The target is a YhcH/YjgK/YiaL family protein from Campylobacter lanienae.

Target sequence: MAIFGNFYDIKHTHYIDYNVEIWNYLENCLLENTIENNRLKQYSIGVFEKVFLNSDIFALEQSYITKSIQKCQYESHLKYIDIQLIVEGSEIIQVANSSYLDILNSYDTSKDLILYRKPIYKTSDLILHKGDIAIFYPFDAHMPCISYKNEEKVIKTVVKIPIKEI

Starting minibinder sequence: NRAEKARRARERRARYATPEEFIADAVKIIPGLTEEDFAGYSMDELANGLEAYEDAVREGDDEMIAFVTSFFSPADAAR

The predicted pose of the binder on its target:
């Protein structure tokens, strides 16, 4: 089951689950006047940047306009745990256990990607605002980028943690 | 090379008067996507996303290629 909540609450309750450098990076994405926050806030919409935290762990920093659910896709990943932090704006990420979903596209190893048909039931909508975090394991299929009330700019970072590094 | 990528995005955006003109070229850059997939995106999103895609291709960055492609990909209704 996906984990979500306010960043500081999740850091407090899951502190031992991840290396301190991951927590420090994510916190610096939220704190004013850090290198990370300043970099993120200057991104134009449509910017996607890869940032290495160490040799094995990276983040995908991104800025985009949220979109209608019809333009969104259900996906999962097998190589990495996703930690998604909202730095600015709001979005809905729908989540379901991958065992409840029909596979649309089988696992693509080059992309680390499985695509699913949208389910009819057993889904949860995570309404995420600035400072909220979500953690997705490989069995947590998710559909991100969904507009909350209105299409709006979101600044987000997604930390990718190799499964064997947990 | 963020500054170089940003400059290339601005230059690419400047080539087109409308999103429709831009989309006609975008479908040639990302394999498997259609004009419908790009519909509704701003010219800034198109320019920045396509530069991120092409930069990822030049670097062999499969995770970024997948991420950018998925960002523009359509809903699953036709699949």
């Amino acid at each position: 089951m996906a984990i979500f909540g306010n960043f500081y609450d999740i850091k407090h309750t899951h502190y031992i689950d991840y290396n301190v450098e991951i927590w420090n990076y994510l916190e610096n994405c939220l704190l004013e006047n850090t290198i990370e926050n300043n970099r993120l806030k200057q991104y134009s919409i449509g910017v996607f940047e890869k940032v290495f935290l160490n040799s094995d762990i990276f983040a995908l920093e991104q800025s985009y306009i949220t979109k209608s659910i019809q333009k969104c896709q259900y996906e999962s990943h097998l190589k990495y745990i996703d930690i998604q932090l909202i730095v600015e704006g709001s979005e809905i990420i729908q989540v379901a256990n991958s065992s409840y979903l029909d596979i649309l596209n089988s696992y693509d190893t080059s992309k680390d990607l499985i695509l699913y048909r949208k389910p009819i039931y057993k889904t949860s909508d995570l309404i995420l605002h600035k400072g909220d975090i979500a953690i997705f394991y490989p069995f947590d299929a998710h559909m991100p980028c969904i507009s909350y009330k209105n299409e709006e700019k979101v600044i987000k970072t997604v930390v990718k943690i190799p499964i064997k590094e947990i | 090379n963020r500054a170089e990528k940003a400059r290339r995005a601005r230059e690419r955006r400047a080539r087109y008067a409308t999103p429709e003109e831009f989309i006609a070229d975008a479908v040639k850059i990302i394999p498997g996507l259609t004009e419908e997939d790009f519909a509704g995106y701003s010219m800034d999103e198109l320019a920045n996303g396509l530069e991120a895609y092409e930069d990822a291709v030049r670097e062999g960055d499969d995770e970024m290629i997948a991420f950018v492609t998925s960002f523009f990909s359509p809903a699953d209704a036709a699949r």

All structures and binding effects here come from computation, and none has been measured.

## Step 1: Positions 71 and 75

What is your call on Phe71→Leu + Ala75→Arg in the binder: keep, cut, or indifferent?

Cut; predicted binding is worse than for the parent, the best design so far. The binder's Phe71, in helix 4, lies against target Phe48 and Tyr64, and its backbone hydrogen-bonds to target Lys67. Ala75, in a loop, only grazes target Cys72. The variant cannot be placed reliably, so its contacts are unknown. Leucine may fill the aromatic site less well, but the arginine could also be responsible.

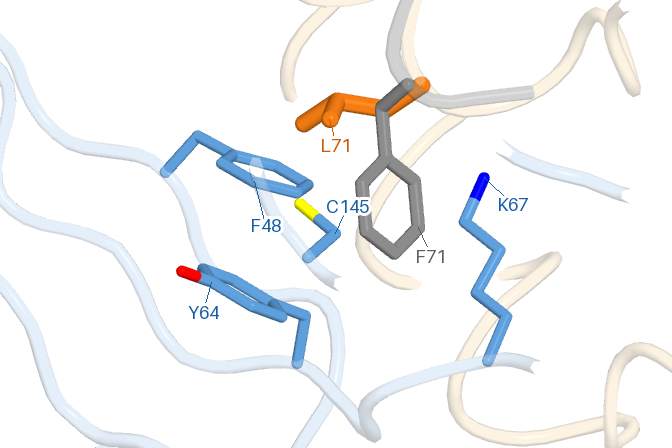
Phe71→Leu beside target Phe48, Tyr64 and Lys67, with the old side chain gray, the new one orange and target residues blue. These views use one predicted model apiece and draw its polar contacts as dashes; the discussion ignores those that don't recur across predictions.

## Step 2: Positions 71 and 72

How does Phe71→Asn + Phe72→His affect recognition of the target?

Predicted recognition suffers, and the parent stays. The binder's Phe72 has no lasting target contact, which puts suspicion on position 71, where a short, polar asparagine would probably cover little of the target's aromatic surface. With no dependable model of the complex, that remains an inference.

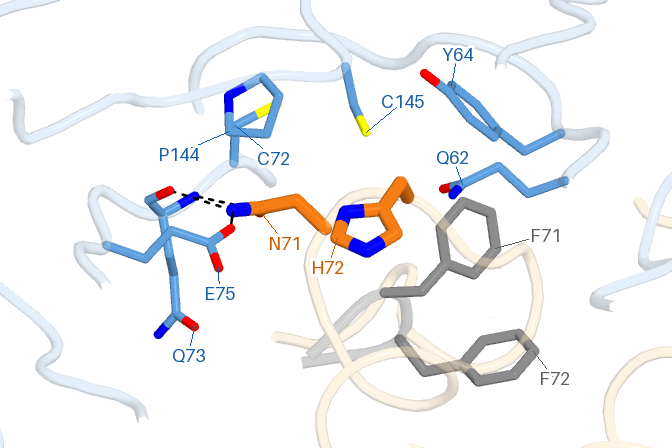
Phe71→Asn + Phe72→His near target Tyr64, Glu75 and Cys145.

## Step 3: Another pair at 71 and 72

What is the expected binding outcome of Phe71→Arg + Phe72→Met?

Probably unchanged binding, so the parent stays. The binder's Arg71 still reaches target Phe48, touches Cys145 and forms a salt bridge with Glu75, while Met72 makes no stable contact. However, the arginine sits near the target's positive Lys156, and binder Ala39 and Tyr41 lose their hold on target Lys71 and Lys67. A long side chain with a flat end can apparently stand in for the ring, with gains and losses cancelling.

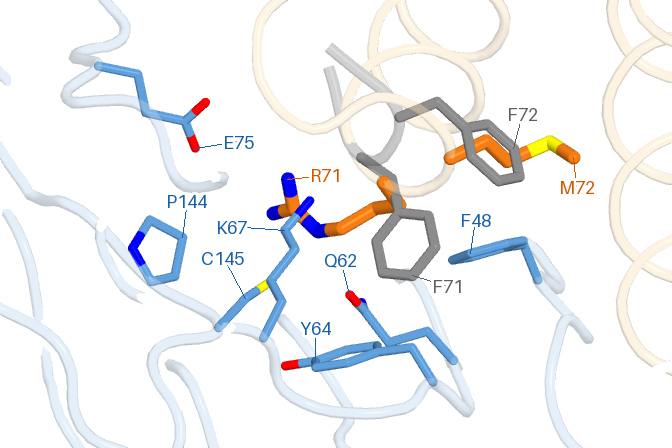
Phe71→Arg + Phe72→Met near target Phe48, Glu75 and Cys145.

## Step 4: Positions 41 and 76

Should we keep Tyr41→His + Asp76→Asn, cut it, or be indifferent?

Cut; computed binding worsens. In the parent's loops, Tyr41 hydrogen-bonds to target Lys67 and rests on Lys71, while Asp76 pairs with target Lys118. The smaller His41 holds neither lysine, and the neutral Asn76 only brushes target Leu115. The binder shifts, and its Ala39 and Glu45 lose hydrogen bonds too. Either substitution could have set this off.

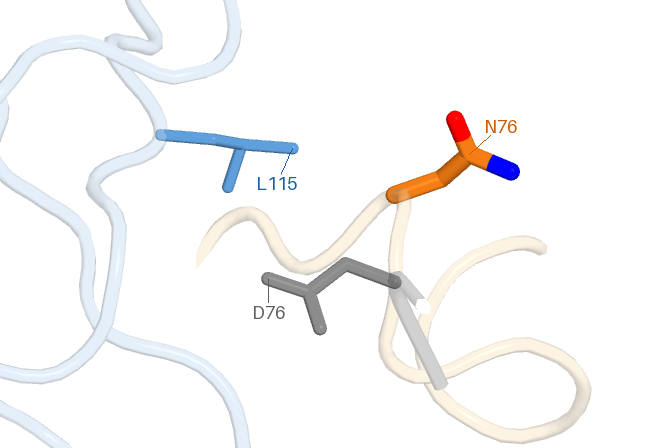
Asp76→Asn near target Leu115, with the old binder laid onto the new pose.

## Step 5: Positions 39 and 45

Can you help me understand what Ala39→Glu + Glu45→Ile does to recognition?

Predicted recognition suffers greatly. The backbone of binder Ala39 hydrogen-bonds to target Lys71. Binder Glu45, in helix 3, lies against target Ile45, Gly46 and Ile65, bonding to the backbone of the last. Branched, nonpolar isoleucine may fit poorly there, or the new glutamate may disturb the loop. The variant's position is too uncertain to say which.

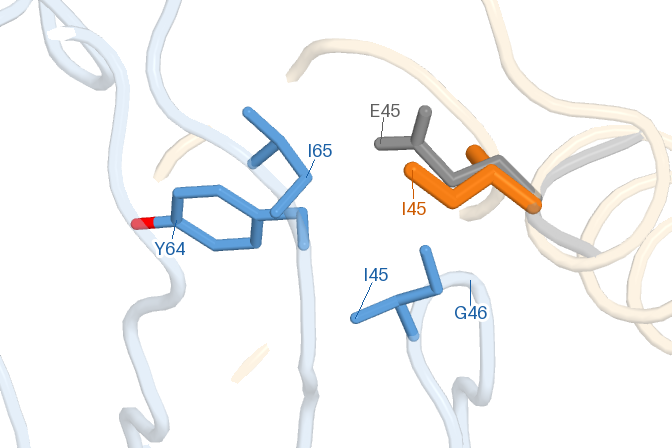
Glu45→Ile near target Ile45, Gly46 and Ile65, with the variant laid onto the parent's pose.

## Step 6: Positions 45 and 74

What binding outcome should we expect from Glu45→Gln + Pro74→Ser?

Probably much improved binding, and this variant becomes the parent. Binder Gln45 stays against target Ile45 and Gly46 but gives up Ile65. Ser74 settles against target Lys71, which the loop's proline hardly reached. Binder Ser70 gains a hydrogen bond to target Glu75, and Phe71 adds packing with target Lys67 and Cys145, although Asp76 no longer leans on target Lys118.

Removing proline may let the end of helix 4 seat better, and a neutral amide may be easier to bury than a charge. Neither substitution can be credited alone.

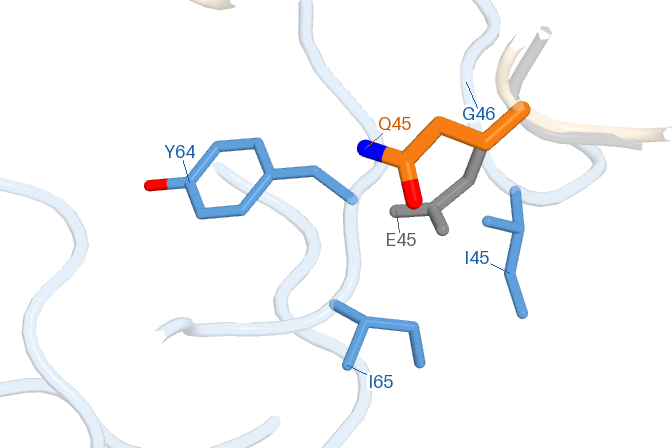
Glu45→Gln beside target Ile45, Gly46 and Ile65.

## Step 7: Positions 41 and 67

Keep, cut, or indifferent: where does Tyr41→Phe + Phe67→His fall?

Indifferent; predicted binding is flat, and the parent stays. Binder Phe41 loses the hydroxyl's hydrogen bond but still lies against target Lys67 and Lys71. His67, in helix 4, preserves the contacts with target Phe48, Leu60 and Gln62 and adds a hydrogen bond to Gln62. Binder Gly49 also gains a backbone bond to target Gly46. Ring packing may be what matters at both positions, though opposing effects could be cancelling.

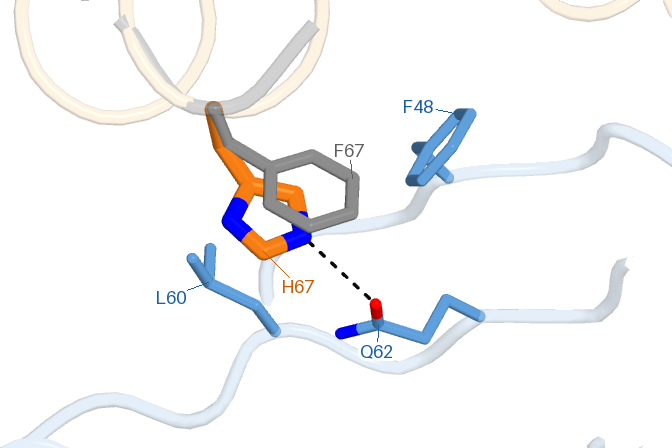
Phe67→His beside target Phe48, Leu60 and Gln62.

## Step 8: Positions 66 and 76

How well does the binder recognise the target after Ala66→Leu + Asp76→Phe?

Far less well, by prediction. Leu66 touches target Lys111 just as alanine did, and Phe76 finds target Leu115 where aspartate only skimmed Leu104. Yet binder Tyr41 loses its packing with both lysines, and Phe67 leaves target Phe48 while picking up Lys160. The added bulk seems to pull the binder away from more valuable contacts.

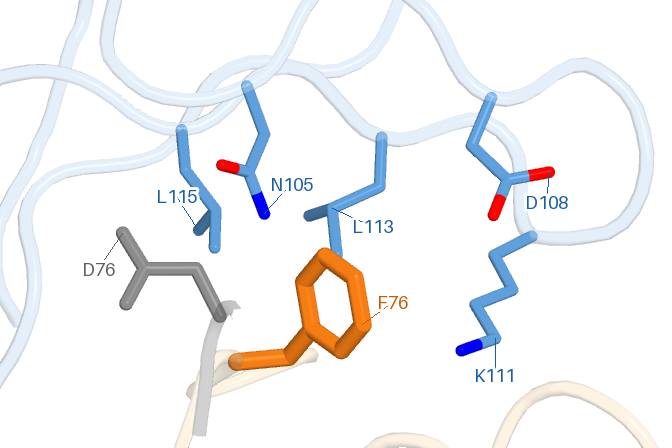
Asp76→Phe near target Lys111, Leu113 and Leu115, with the old binder laid onto the new pose.

## Step 9: Positions 5 and 61

What is the likely effect of Lys5→Ser + Asp61→Ala on binding?

Probably much diminished binding. The binder's Lys5, in helix 1, forms a salt bridge with target Glu49 and a hydrogen bond to the backbone of Phe48. Its loop residue Asp61 pairs with target Lys50. Ser5 makes no lasting contact and Ala61 scarcely meets Lys50. Losing two charge pairs on the same target strand plausibly explains the drop.

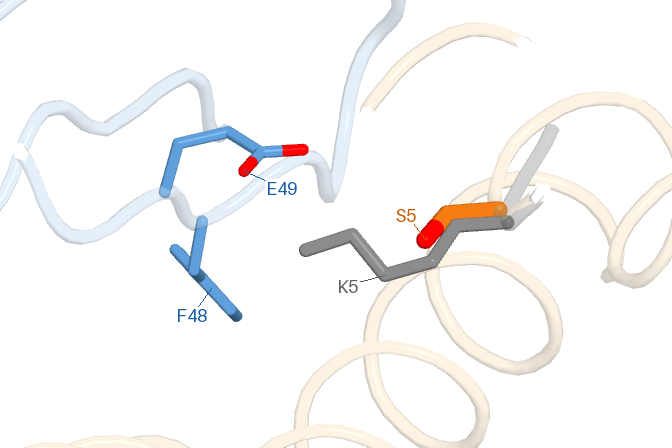
Lys5→Ser near target Phe48 and Glu49.

## Step 10: Positions 67 and 71

Give me a call on Phe67→Lys + Phe71→Gln: keep, cut, or indifferent?

Cut; predicted binding worsens sharply, and no trustworthy placement emerges. The parent's two rings both meet target Phe48 and together cover Leu60, Gln62 and Tyr64. Histidine at 67 and arginine at 71 were tolerated in separate variants, so polarity alone is an unlikely explanation. Replacing both rings with flexible chains may leave too little flat surface against the target.

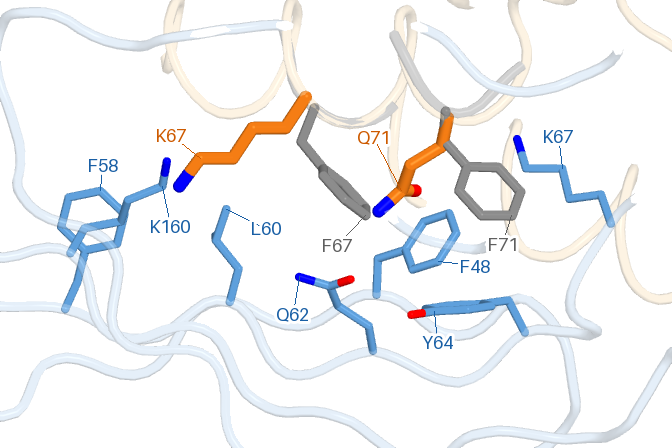
Phe67→Lys + Phe71→Gln near target Phe48, Leu60 and Tyr64, with the variant laid onto the parent's pose.

## Step 11: Positions 37 and 74

What happens to recognition with Asp37→Asn + Ser74→Thr?

Predicted recognition suffers badly. Both binder loop residues meet target Lys71, Asp37 through a backbone hydrogen bond and Ser74 through packing. Asparagine removes a negative charge near that lysine and threonine adds a branch, but the variant's placement is unreliable, and the known contacts do not explain so large a loss.

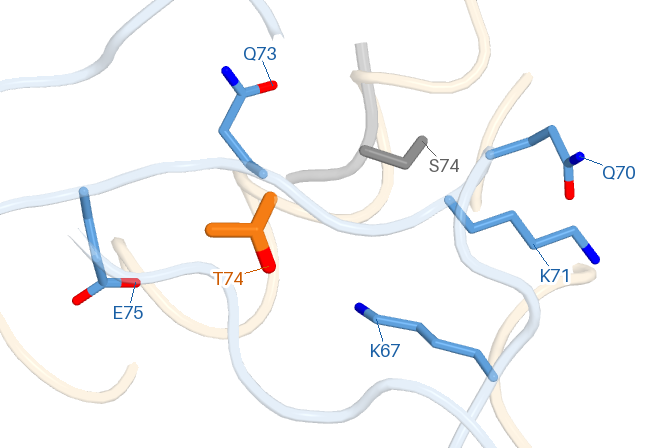
Ser74→Thr near target Lys67, Lys71 and Gln73.

## Step 12: Positions 41 and 73

What is the expected outcome for binding of Tyr41→Asp + Ser73→Thr?

Probably much weaker binding. Despite its complementary charge, binder Asp41 holds neither target Lys67 nor Lys71. Thr73 touches target Gln73 but lacks serine's hydrogen bond to it. Binder Asp37 also lets go of target Lys71, and new polar contacts from Asn48, Gly49 and Glu63 do not appear to compensate. Taken with His41 and Phe41, this suggests that the lysines' long hydrocarbon stems suit a six-membered ring.

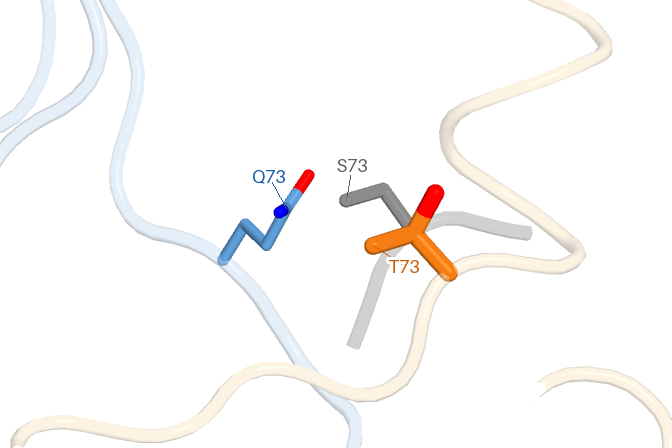
Ser73→Thr beside target Gln73.

## Step 13: Positions 2 and 71

Would you keep Arg2→Asn + Phe71→Val, cut it, or be indifferent?

Cut; computed binding is far worse, with no convincing bound arrangement. The binder's Arg2, in helix 1, lies against target Tyr43 and Glu49, though near the like-charged Arg39. Asparagine would relieve that repulsion but shorten the reach. Valine is probably too small to span Phe71's site, in line with the leucine, asparagine and glutamine variants, though each carries a second substitution.

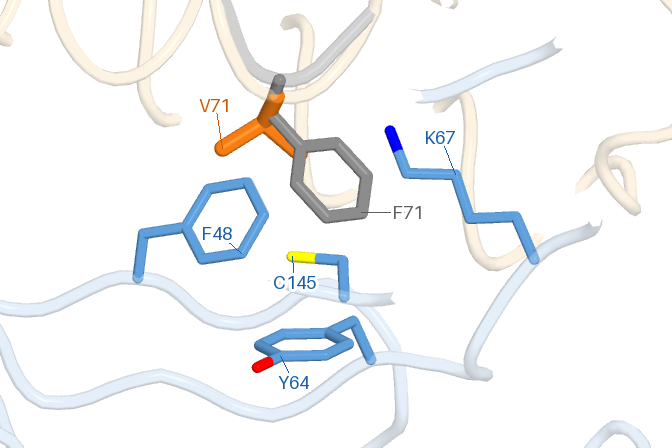
Phe71→Val near target Phe48, Tyr64 and Cys145, with the variant laid onto the parent's pose.

## Step 14: Positions 52 and 77

I wonder how Ala52→Asn + Ala77→Gly changes recognition of the target.

Predicted recognition improves, and this variant becomes the parent. Binder Ala52, in helix 3, simply rests on target Phe48. Asn52 keeps that contact and hydrogen-bonds to the backbone of target Gly46 and Phe48, a good use of an amide that can both donate and accept. Binder Glu63 gains a salt bridge with target Lys79, while Asp61, Glu63 and Val68 shed some packing. Position 77 has no stable target contact either way, so Asn52 is the likelier cause, although it is not tested alone.

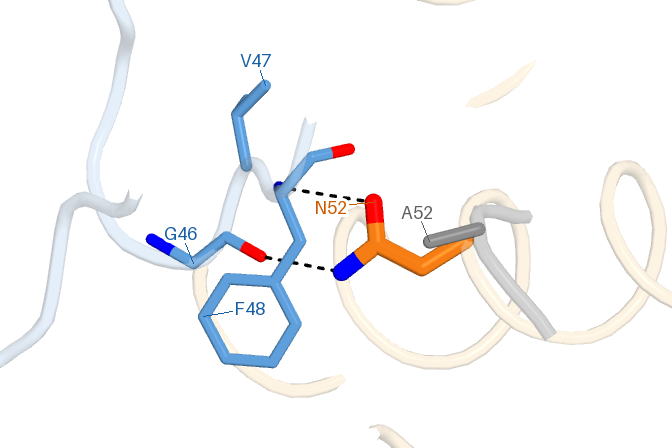
Ala52→Asn beside target Gly46, Val47 and Phe48.

## Step 15: Positions 5 and 66

What should we expect of binding after Lys5→Leu + Ala66→Gly?

Probably a large decline. Binder Leu5 only grazes target Val47 and cannot reproduce lysine's bonds to Glu49 and the Phe48 backbone. Gly66 almost loses target Lys111 and may loosen helix 4. Binder Glu63 trades target Lys79 for Lys50, and Phe71 loses its packing with target Lys67. As in step 9, the missing lysine is a likely contributor.

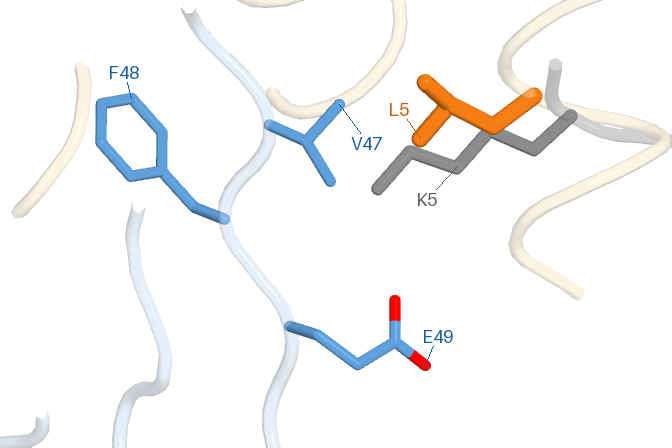
Lys5→Leu near target Val47, Phe48 and Glu49.

## Step 16: Positions 37 and 75

Is Asp37→Ile + Ala75→Met one to keep, one to cut, or a matter of indifference?

Cut; predicted binding falls steeply, and the variant cannot be positioned with confidence. In the parent, Asp37 now only skims target Lys71, and Ala75 rests on target Gln73. These light contacts explain little. Still, both variants that remove Asp37 and both that enlarge Ala75 fare poorly, hinting that charge helps at one position and small size at the other.

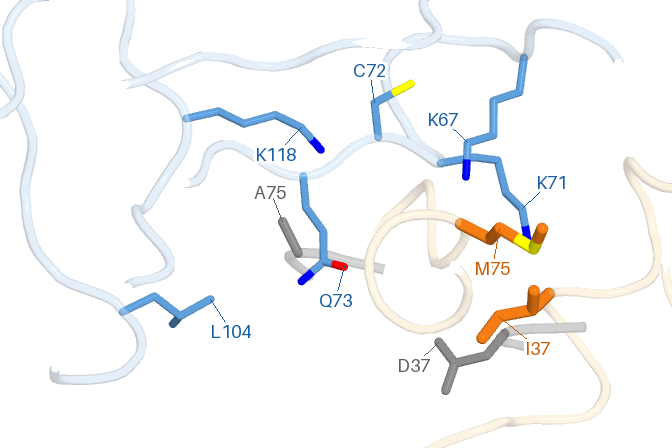
Asp37→Ile + Ala75→Met near target Lys71 and Gln73, with the variant laid onto the parent's pose.

## What the predictions favor

The best design comes from step 14 and carries Glu45→Gln + Pro74→Ser + Ala52→Asn + Ala77→Gly. It is predicted to bind far better than the start, with a confidently modelled interface.

Final sequence: NRAEKARRARERRARYATPEEFIADAVKIIPGLTEEDFAGYSMDQLANGLENYEDAVREGDDEMIAFVTSFFSSADGAR

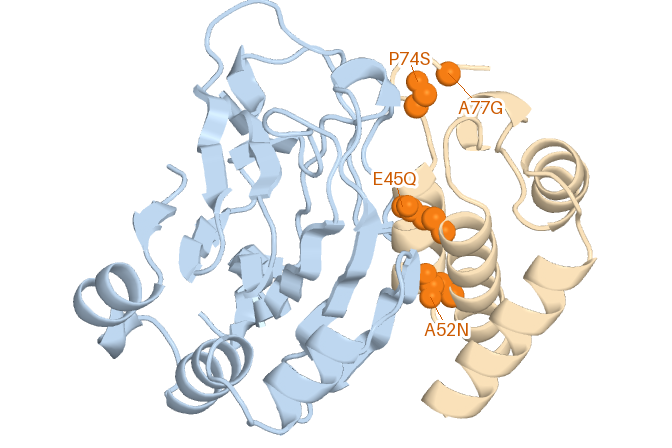
The whole final complex, with the target pale blue, the binder pale orange and side chains that differ from the start as orange spheres.

The predictions favor a binder that covers target Phe48 and its neighbours with large, flat side chains at positions 67 and 71. Phenylalanine suits both, with histidine at 67 and arginine at 71 apparently tolerated. Position 41 seems to need tyrosine or phenylalanine against target Lys67 and Lys71.

Around this core, the models favor amides in helix 3: Gln45 against target Ile45, and Asn48 and Asn52 bonding to the backbone from Ile45 to Phe48. They also favor complementary charges, with binder Lys5 facing target Glu49, Asp61 facing Lys50 and Glu63 facing Lys79. Small residues appear to suit positions 66, 74 and 75, as alanine, serine and alanine respectively.

The changes to avoid are smaller side chains at 41 or 71, loss of Lys5 or Asp37, and added bulk at 66 or 73 to 76. Since every substitution is tried as part of a pair, these preferences are inferences, firmest where several variants agree.